The target is a transcriptional regulator from Bacilli: MIIADGYAYEVIENVREGFQEDAFIARYSDILTKYDYIVGDWGYGQLRLKGFFDDKNQKSTFDTKISTIQDYLYEYCNFGCAYFIVHKTGRAPEQKKEPIIAQQTEAEEPVETVE

The starting nanobody, numbered sequentially like the target: DVQLVESGGGLVQAGGSLRVSCAASGRTFRVKTMGWFRQAPGKEREFVAAIRLSDGSTYYADSVKGRFTISRDSAKNTVYLQMNSLKPEDTAVYYCAASLLYLETEPNNEGLYYYWGQGTQVTVSS

None of these binders was made or assayed, so every structure and binding effect described here is a prediction.

## Variant 1

With E104L and Y114R, both in CDR3, the nanobody was predicted to bind more tightly. E104 had only grazed the target's I12 and E13, whereas leucine lay against both and formed a backbone-to-backbone hydrogen bond with I12. Arginine at 114 kept the tyrosine's contact with target Q70 and replaced its hydrogen bond to D71 with a salt bridge. Either the closer fit or the charge pairing could explain the gain, and both changes entered the running best.

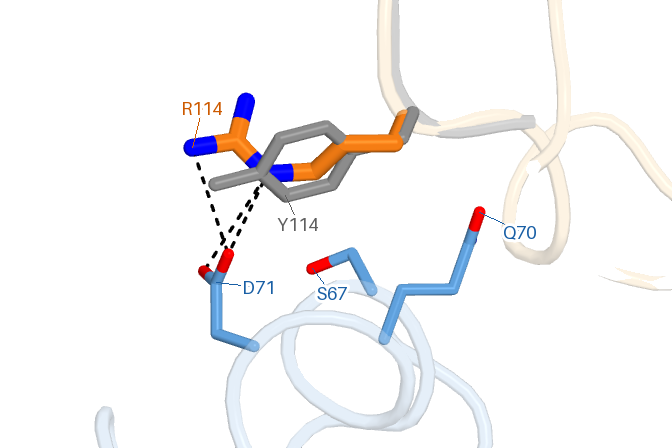
Y114R beside target S67, Q70 and D71, with the old side chain gray, the new one orange and target residues blue. These views use one predicted model apiece and draw its polar contacts as dashes; a bond that most other predictions lack is treated as absent in the text.

## Variant 2

R30I in CDR1 and Y102N in CDR3 weakened the modelled interaction. In the running best, R30 only brushed target Y74, N78 and F79, and isoleucine made no lasting contact. Asparagine at 102 kept the backbone hydrogen bond to target E13 and added another bond to it, but lost the tyrosine's contact with V15. That lost hydrophobic contact seemed the likelier cost. Neither change was kept.

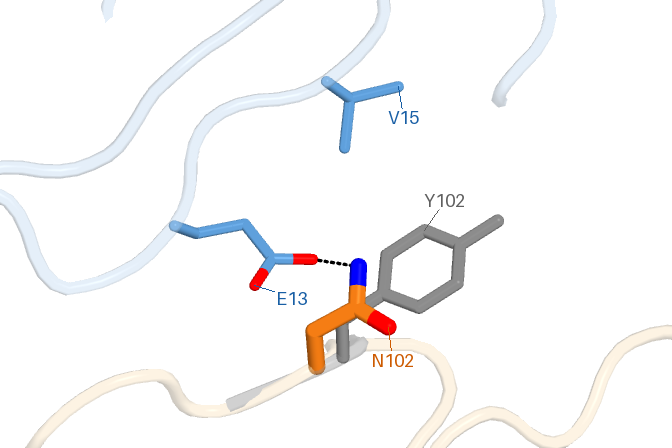
Y102N with target E13 and V15.

## Variant 3

The variant carrying R30G and T105S was expected to be a stronger binder. Glycine gave up the arginine's faint contacts. In CDR3, T105 had rested on target E10, while the smaller serine only skimmed V11 and I12. These contacts did not explain the improvement. The variant became the running best.

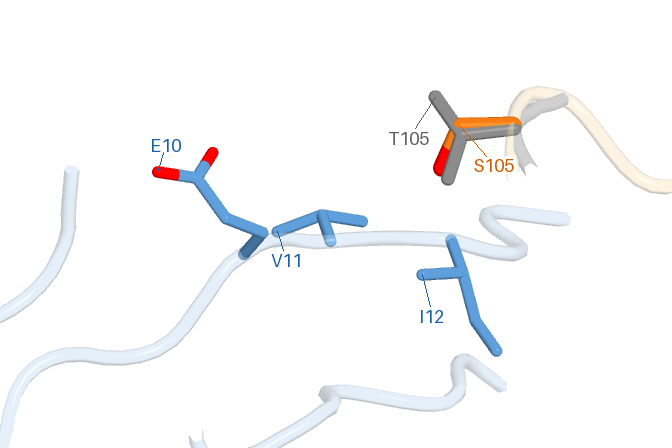
T105S near target E10, V11 and I12.

## Variant 4

Y102T and Y113A gave a nanobody predicted to bind more weakly. Like asparagine, threonine hydrogen-bonded to target E13 but did not reach V15, and it no longer lay against E13 either. CDR3 position 113 was marginal to target Q70 before and after. Elsewhere, binder R114 gained contact with Q70 and L104 lost contact with target N14. The result again suggested that a small polar residue could not stand in for the ring at 102, and both changes were dropped.

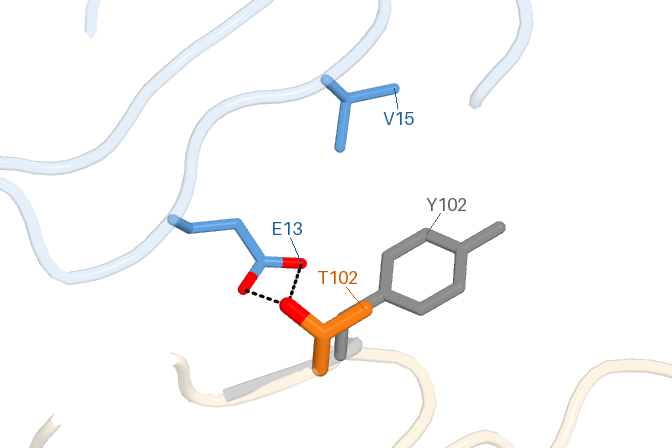
Y102T beside target E13 and V15.

## Variant 5

After S99F and L101I in CDR3, the modelled interaction became much weaker, and no reliable bound arrangement emerged. S99 had hydrogen-bonded to Q70 in a target helix, while L101 had nestled against E13, Q70 and I85. Phenylalanine lacks the hydroxyl and is far bulkier, and isoleucine branches closer to the backbone than leucine. Either might have spoiled the fit. The running best stood.

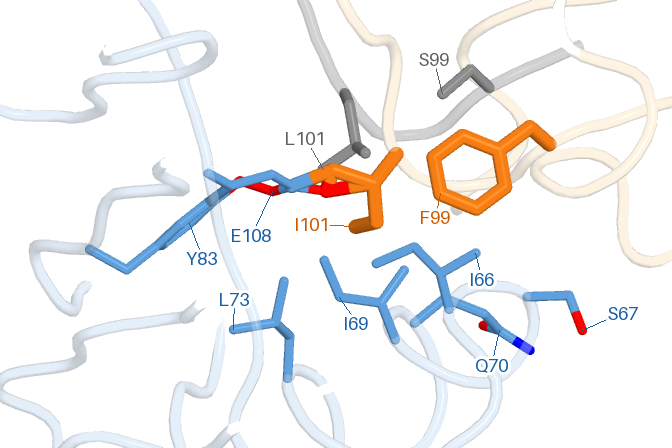
L101I and S99F near target I66, I69, Q70, L73 and Y83.

## Variant 6

L103D with L104F was predicted to bind far more weakly. Both CDR3 leucines had held a target strand by backbone hydrogen bonds, L103 to E13 and L104 to I12, with L104 also covering I12 through N14. The variant could not be placed with confidence. Aspartate may have been repelled by E13, or phenylalanine may have been too large for the strand pairing. Both were discarded.

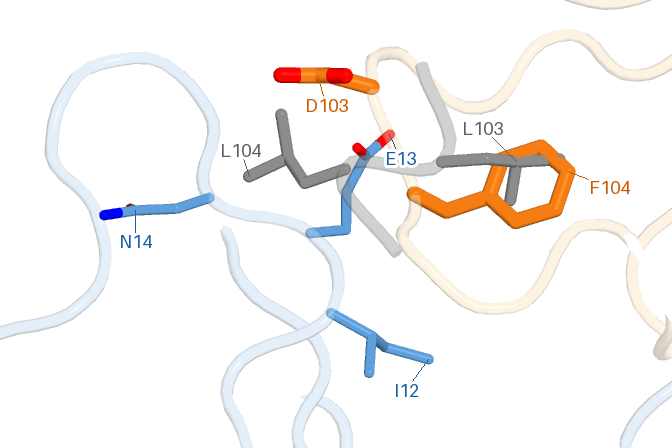
L104F and L103D along target I12, E13 and N14.

## Variant 7

Combining L104H and E106F produced what was expected to be a much weaker binder. Histidine retained contact with target N14 but lost the leucine's backbone bond to I12 and its fit against I12 and E13. In CDR3, E106 had touched target I12 and hydrogen-bonded to Y37 and H87, whereas phenylalanine found no steady partner. The damage could not be assigned to one position, and neither change was carried forward.

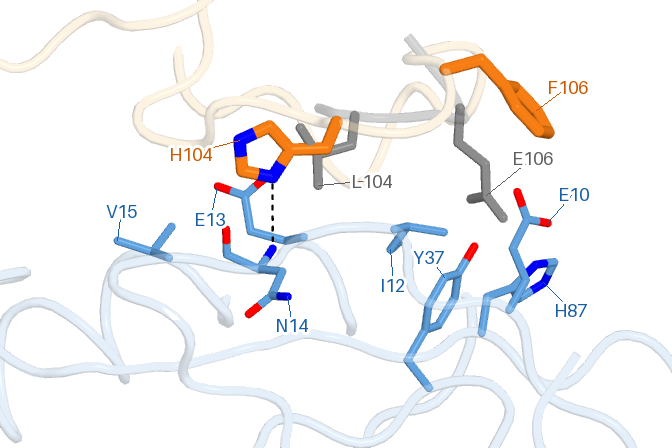
L104H and E106F with target I12, E13, N14, Y37 and H87.

## Variant 8

The modelled interaction got weaker with Y102N and R114Y. Asparagine again bonded to target E13 while losing V15. The restored tyrosine at 114 lay against target Q70, D71 and Y74, but offered D71 a hydrogen bond in place of the salt bridge. Binder L100 and L104 also lost their packing with target Q70 and N14, respectively. The outcome was compatible with a preference for arginine at 114, although Y102N might have accounted for it. The running best was unchanged.

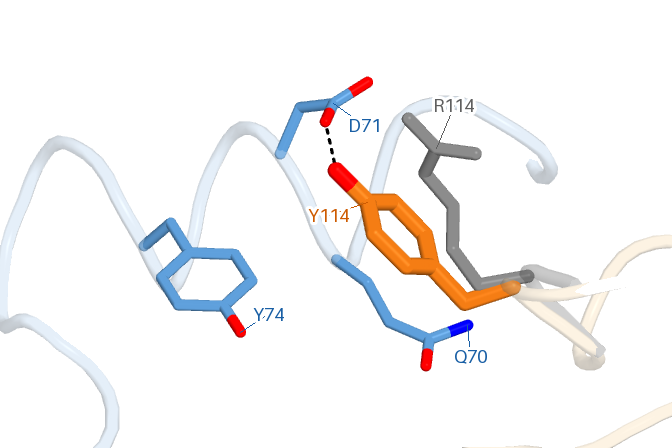
R114Y next to target Q70, D71 and Y74.

## Variant 9

S105P and L112I left the nanobody predicted to bind much more weakly, with no dependable model of the complex. S105 had made little contact, but L112 in CDR3 had sat against target I66 and bonded to Q70 through its backbone. Proline could have bent the loop beside the strand pairing, or isoleucine's different branching could have unseated position 112. The pair was set aside.

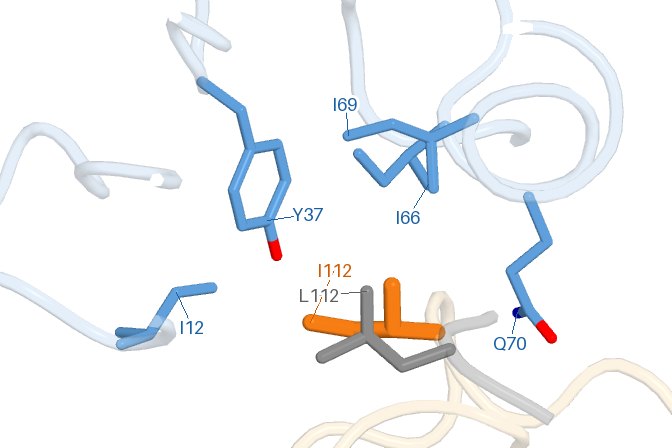
L112I among target I12, Y37, I66, I69 and Q70.

## Variant 10

With S105F and N109Y, the modelled interaction weakened sharply. Phenylalanine only grazed target V11. At CDR3 position 109, tyrosine exchanged the asparagine's hydrogen bond to target Y37 for contact with I12 and a bond to H87. Meanwhile, binder S99 lost its bond to target Q70, and E106 lost its bonds to Y37 and H87. Such scattered losses suggested that the added bulk had shifted the loop. Neither change was retained.

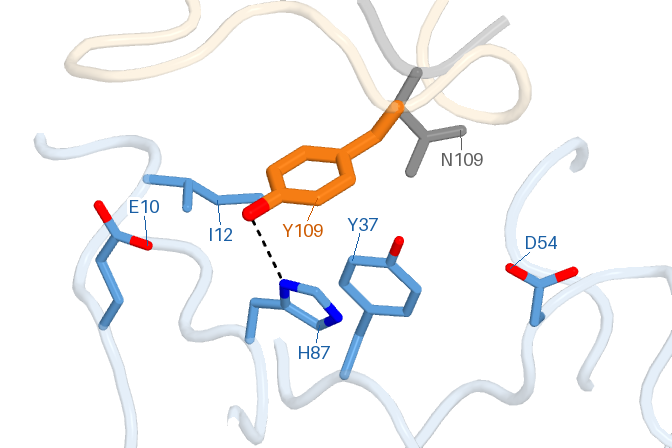
N109Y with target E10, I12, Y37, D54 and H87.

## Variant 11

A weaker binder was expected from L100E together with N109Y. Glutamate preserved the backbone bond from CDR3 position 100 to target Q70, but lost the leucine's packing against Q70 and F79, plausibly because a charged side chain suits an aromatic neighbor poorly. Tyrosine at 109 again lost the bond to target Y37, this time merely brushing it. Binder R114 gained contact with Q70, but the variant did not replace the running best.

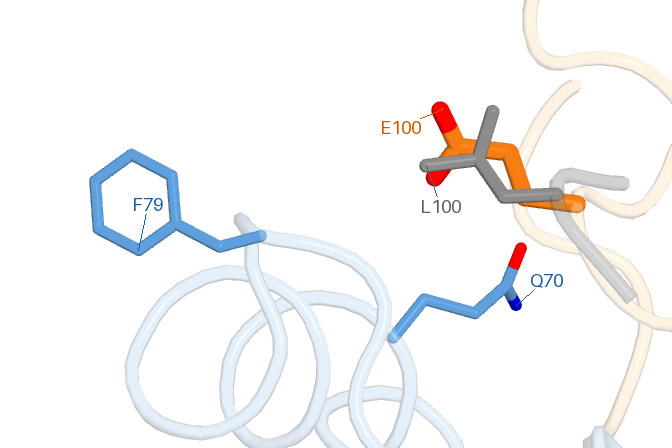
L100E beside target Q70 and F79.

## Variant 12

Y102N paired with L112Q was predicted to bind far more weakly, and its position on the target was uncertain. The changes removed the ring that had covered target V15 and put a polar amide where leucine had met I66. Earlier Y102N variants had suffered less, which hinted at an added cost from L112Q. Both changes were left behind.

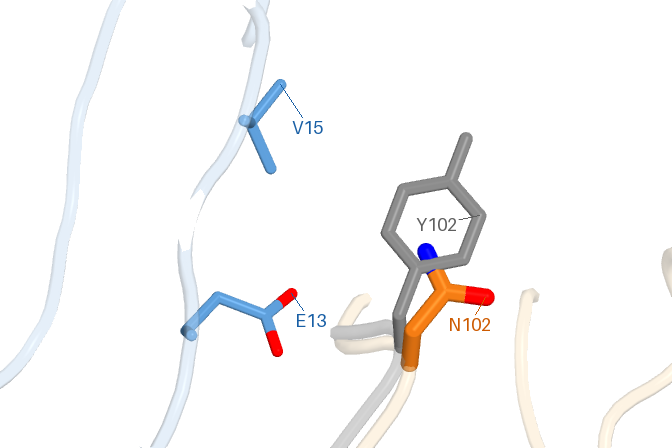
Y102N near target E13 and V15, with the variant laid onto the earlier design's pose.

## Variant 13

The modelled interaction was much weaker for E106G and L112N, and no trustworthy complex emerged. Glycine removed the side chain that had bonded to target Y37 and H87, and may have loosened the loop. Asparagine was a shorter, polar replacement for the leucine against target I66. The recurring losses with changes at 112 pointed to a need for leucine's shape as well as its hydrophobicity, though none was tried alone. The running best stayed.

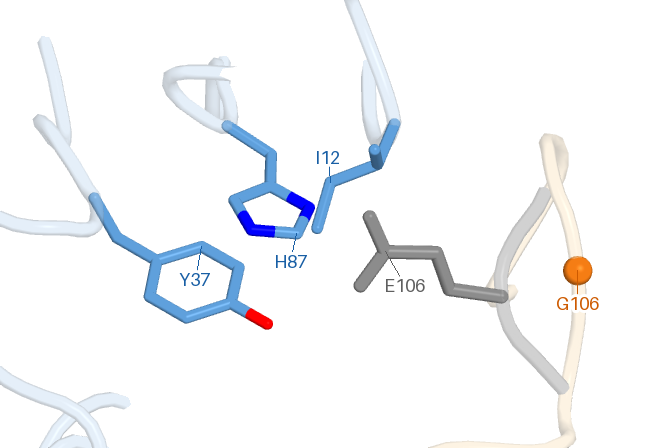
E106G near target I12, Y37 and H87, with the variant superimposed on the earlier design's pose.

## Variant 14

With L103K and L104F, the nanobody was expected to be a far weaker binder. It had no convincing placement against target I12 through N14, where the leucines had bound. Lysine might have complemented E13, yet this variant fared poorly, as the aspartate version had. The shared L104F was therefore a suspect, although position 103 might also have disfavored either charge. Neither change was adopted.

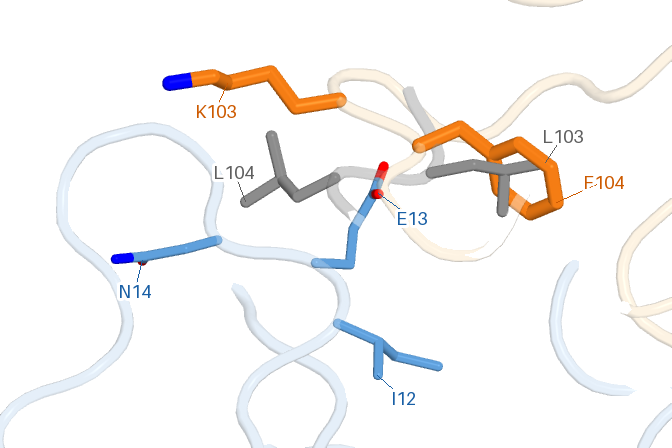
L104F and L103K along target I12, E13 and N14, with the variant laid onto the earlier design's pose.

## Variant 15

E106P and Y113L strengthened the modelled interaction. Proline gave up all the glutamate's contacts with target I12, Y37 and H87, and position 113 remained marginal to Q70. Elsewhere, binder N109 gained a hydrogen bond to target D54 and L112 reached I12, while L104 lost N14. Proline may have held the loop in a favorable shape, though Y113L could also have contributed. The glutamate's bonds appeared dispensable, and this variant became the running best.

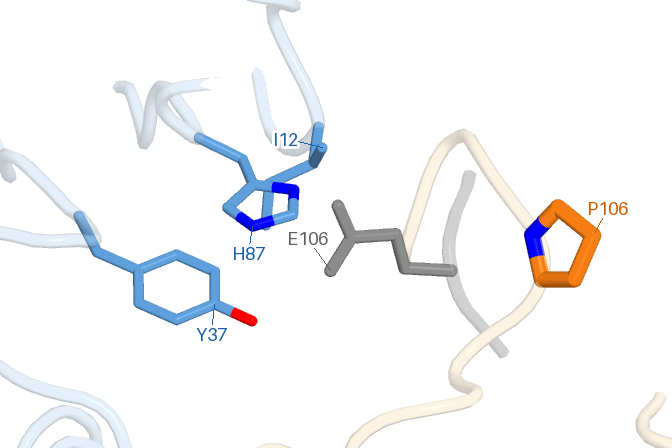
E106P with target I12, Y37 and H87.

## Variant 16

S99G and G111S in CDR3 were predicted to make the nanobody bind much more weakly. Glycine at 99 lost the hydrogen bond to target Q70. G111 had skimmed target I66, S67 and Q70, whereas serine met D55. Binder E110 gained a salt bridge to target K56, but L100 lost its backbone bond to Q70 and its contact with F79, and L101 came away from Q70. The loop seemed to have slipped off the helix, and both changes were dropped.

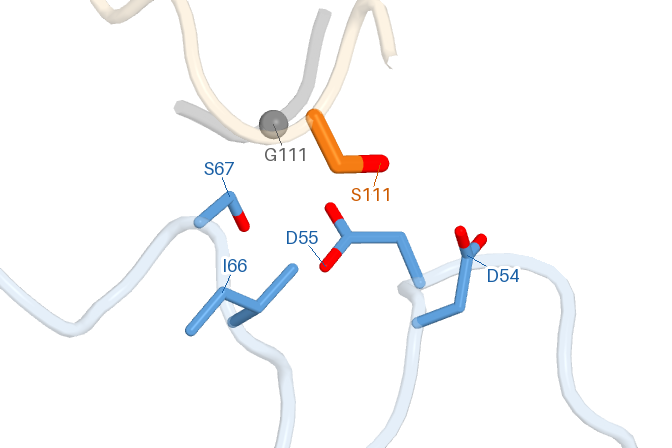
G111S near target D54, D55, I66 and S67.

## The best design

Variant 15 was the best overall and was predicted to bind far more tightly than the start, with a confidently modelled interface. It carried R30G, E104L, T105S, E106P, Y113L and Y114R.

Its sequence: DVQLVESGGGLVQAGGSLRVSCAASGRTFGVKTMGWFRQAPGKEREFVAAIRLSDGSTYYADSVKGRFTISRDSAKNTVYLQMNSLKPEDTAVYYCAASLLYLLSPPNNEGLLRYWGQGTQVTVSS

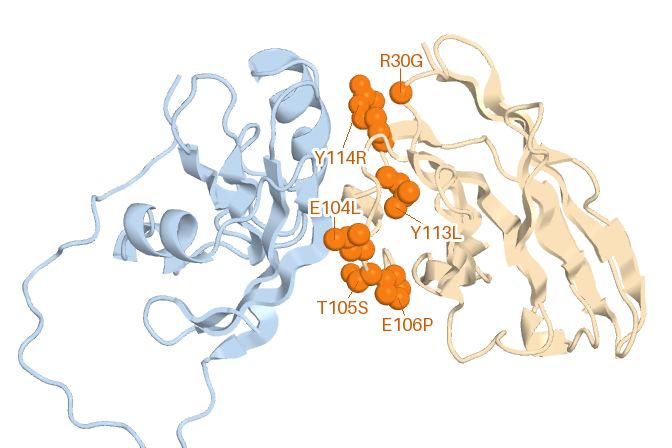
The final complex, with the target pale blue, the binder pale orange and side chains that differ from the start as orange spheres.

## What the target wants

The predictions favored a CDR3 that gripped both the target strand at I12 to V15 and the helix around Q70. Because changes came in pairs, the preferences at single positions remained inferences.

Along the strand, binder Y102, L103 and L104 supplied backbone hydrogen bonds, with an aromatic ring favored at 102 to cover target V15 and leucine at 104 to fit I12 and E13. At the helix, the models favored a small hydroxyl at binder 99 for target Q70, leucines at 100, 101 and 112 against target F79, I85 and I66 respectively, and a positive charge at 114 for D71. Binder N109 offered a compact amide to target Y37 and D54, and framework E44, never varied, paired with K56. Binder positions 30, 105, 106 and 113 needed little direct contact.

The predictions argued against small polar residues at binder 102, charges at 100 or 103, rings at 104 or 109, and bulk or proline at 105. They also disfavored replacing S99, G111 or L112, and even swapping leucine for isoleucine at 101 or 112 accompanied large predicted losses.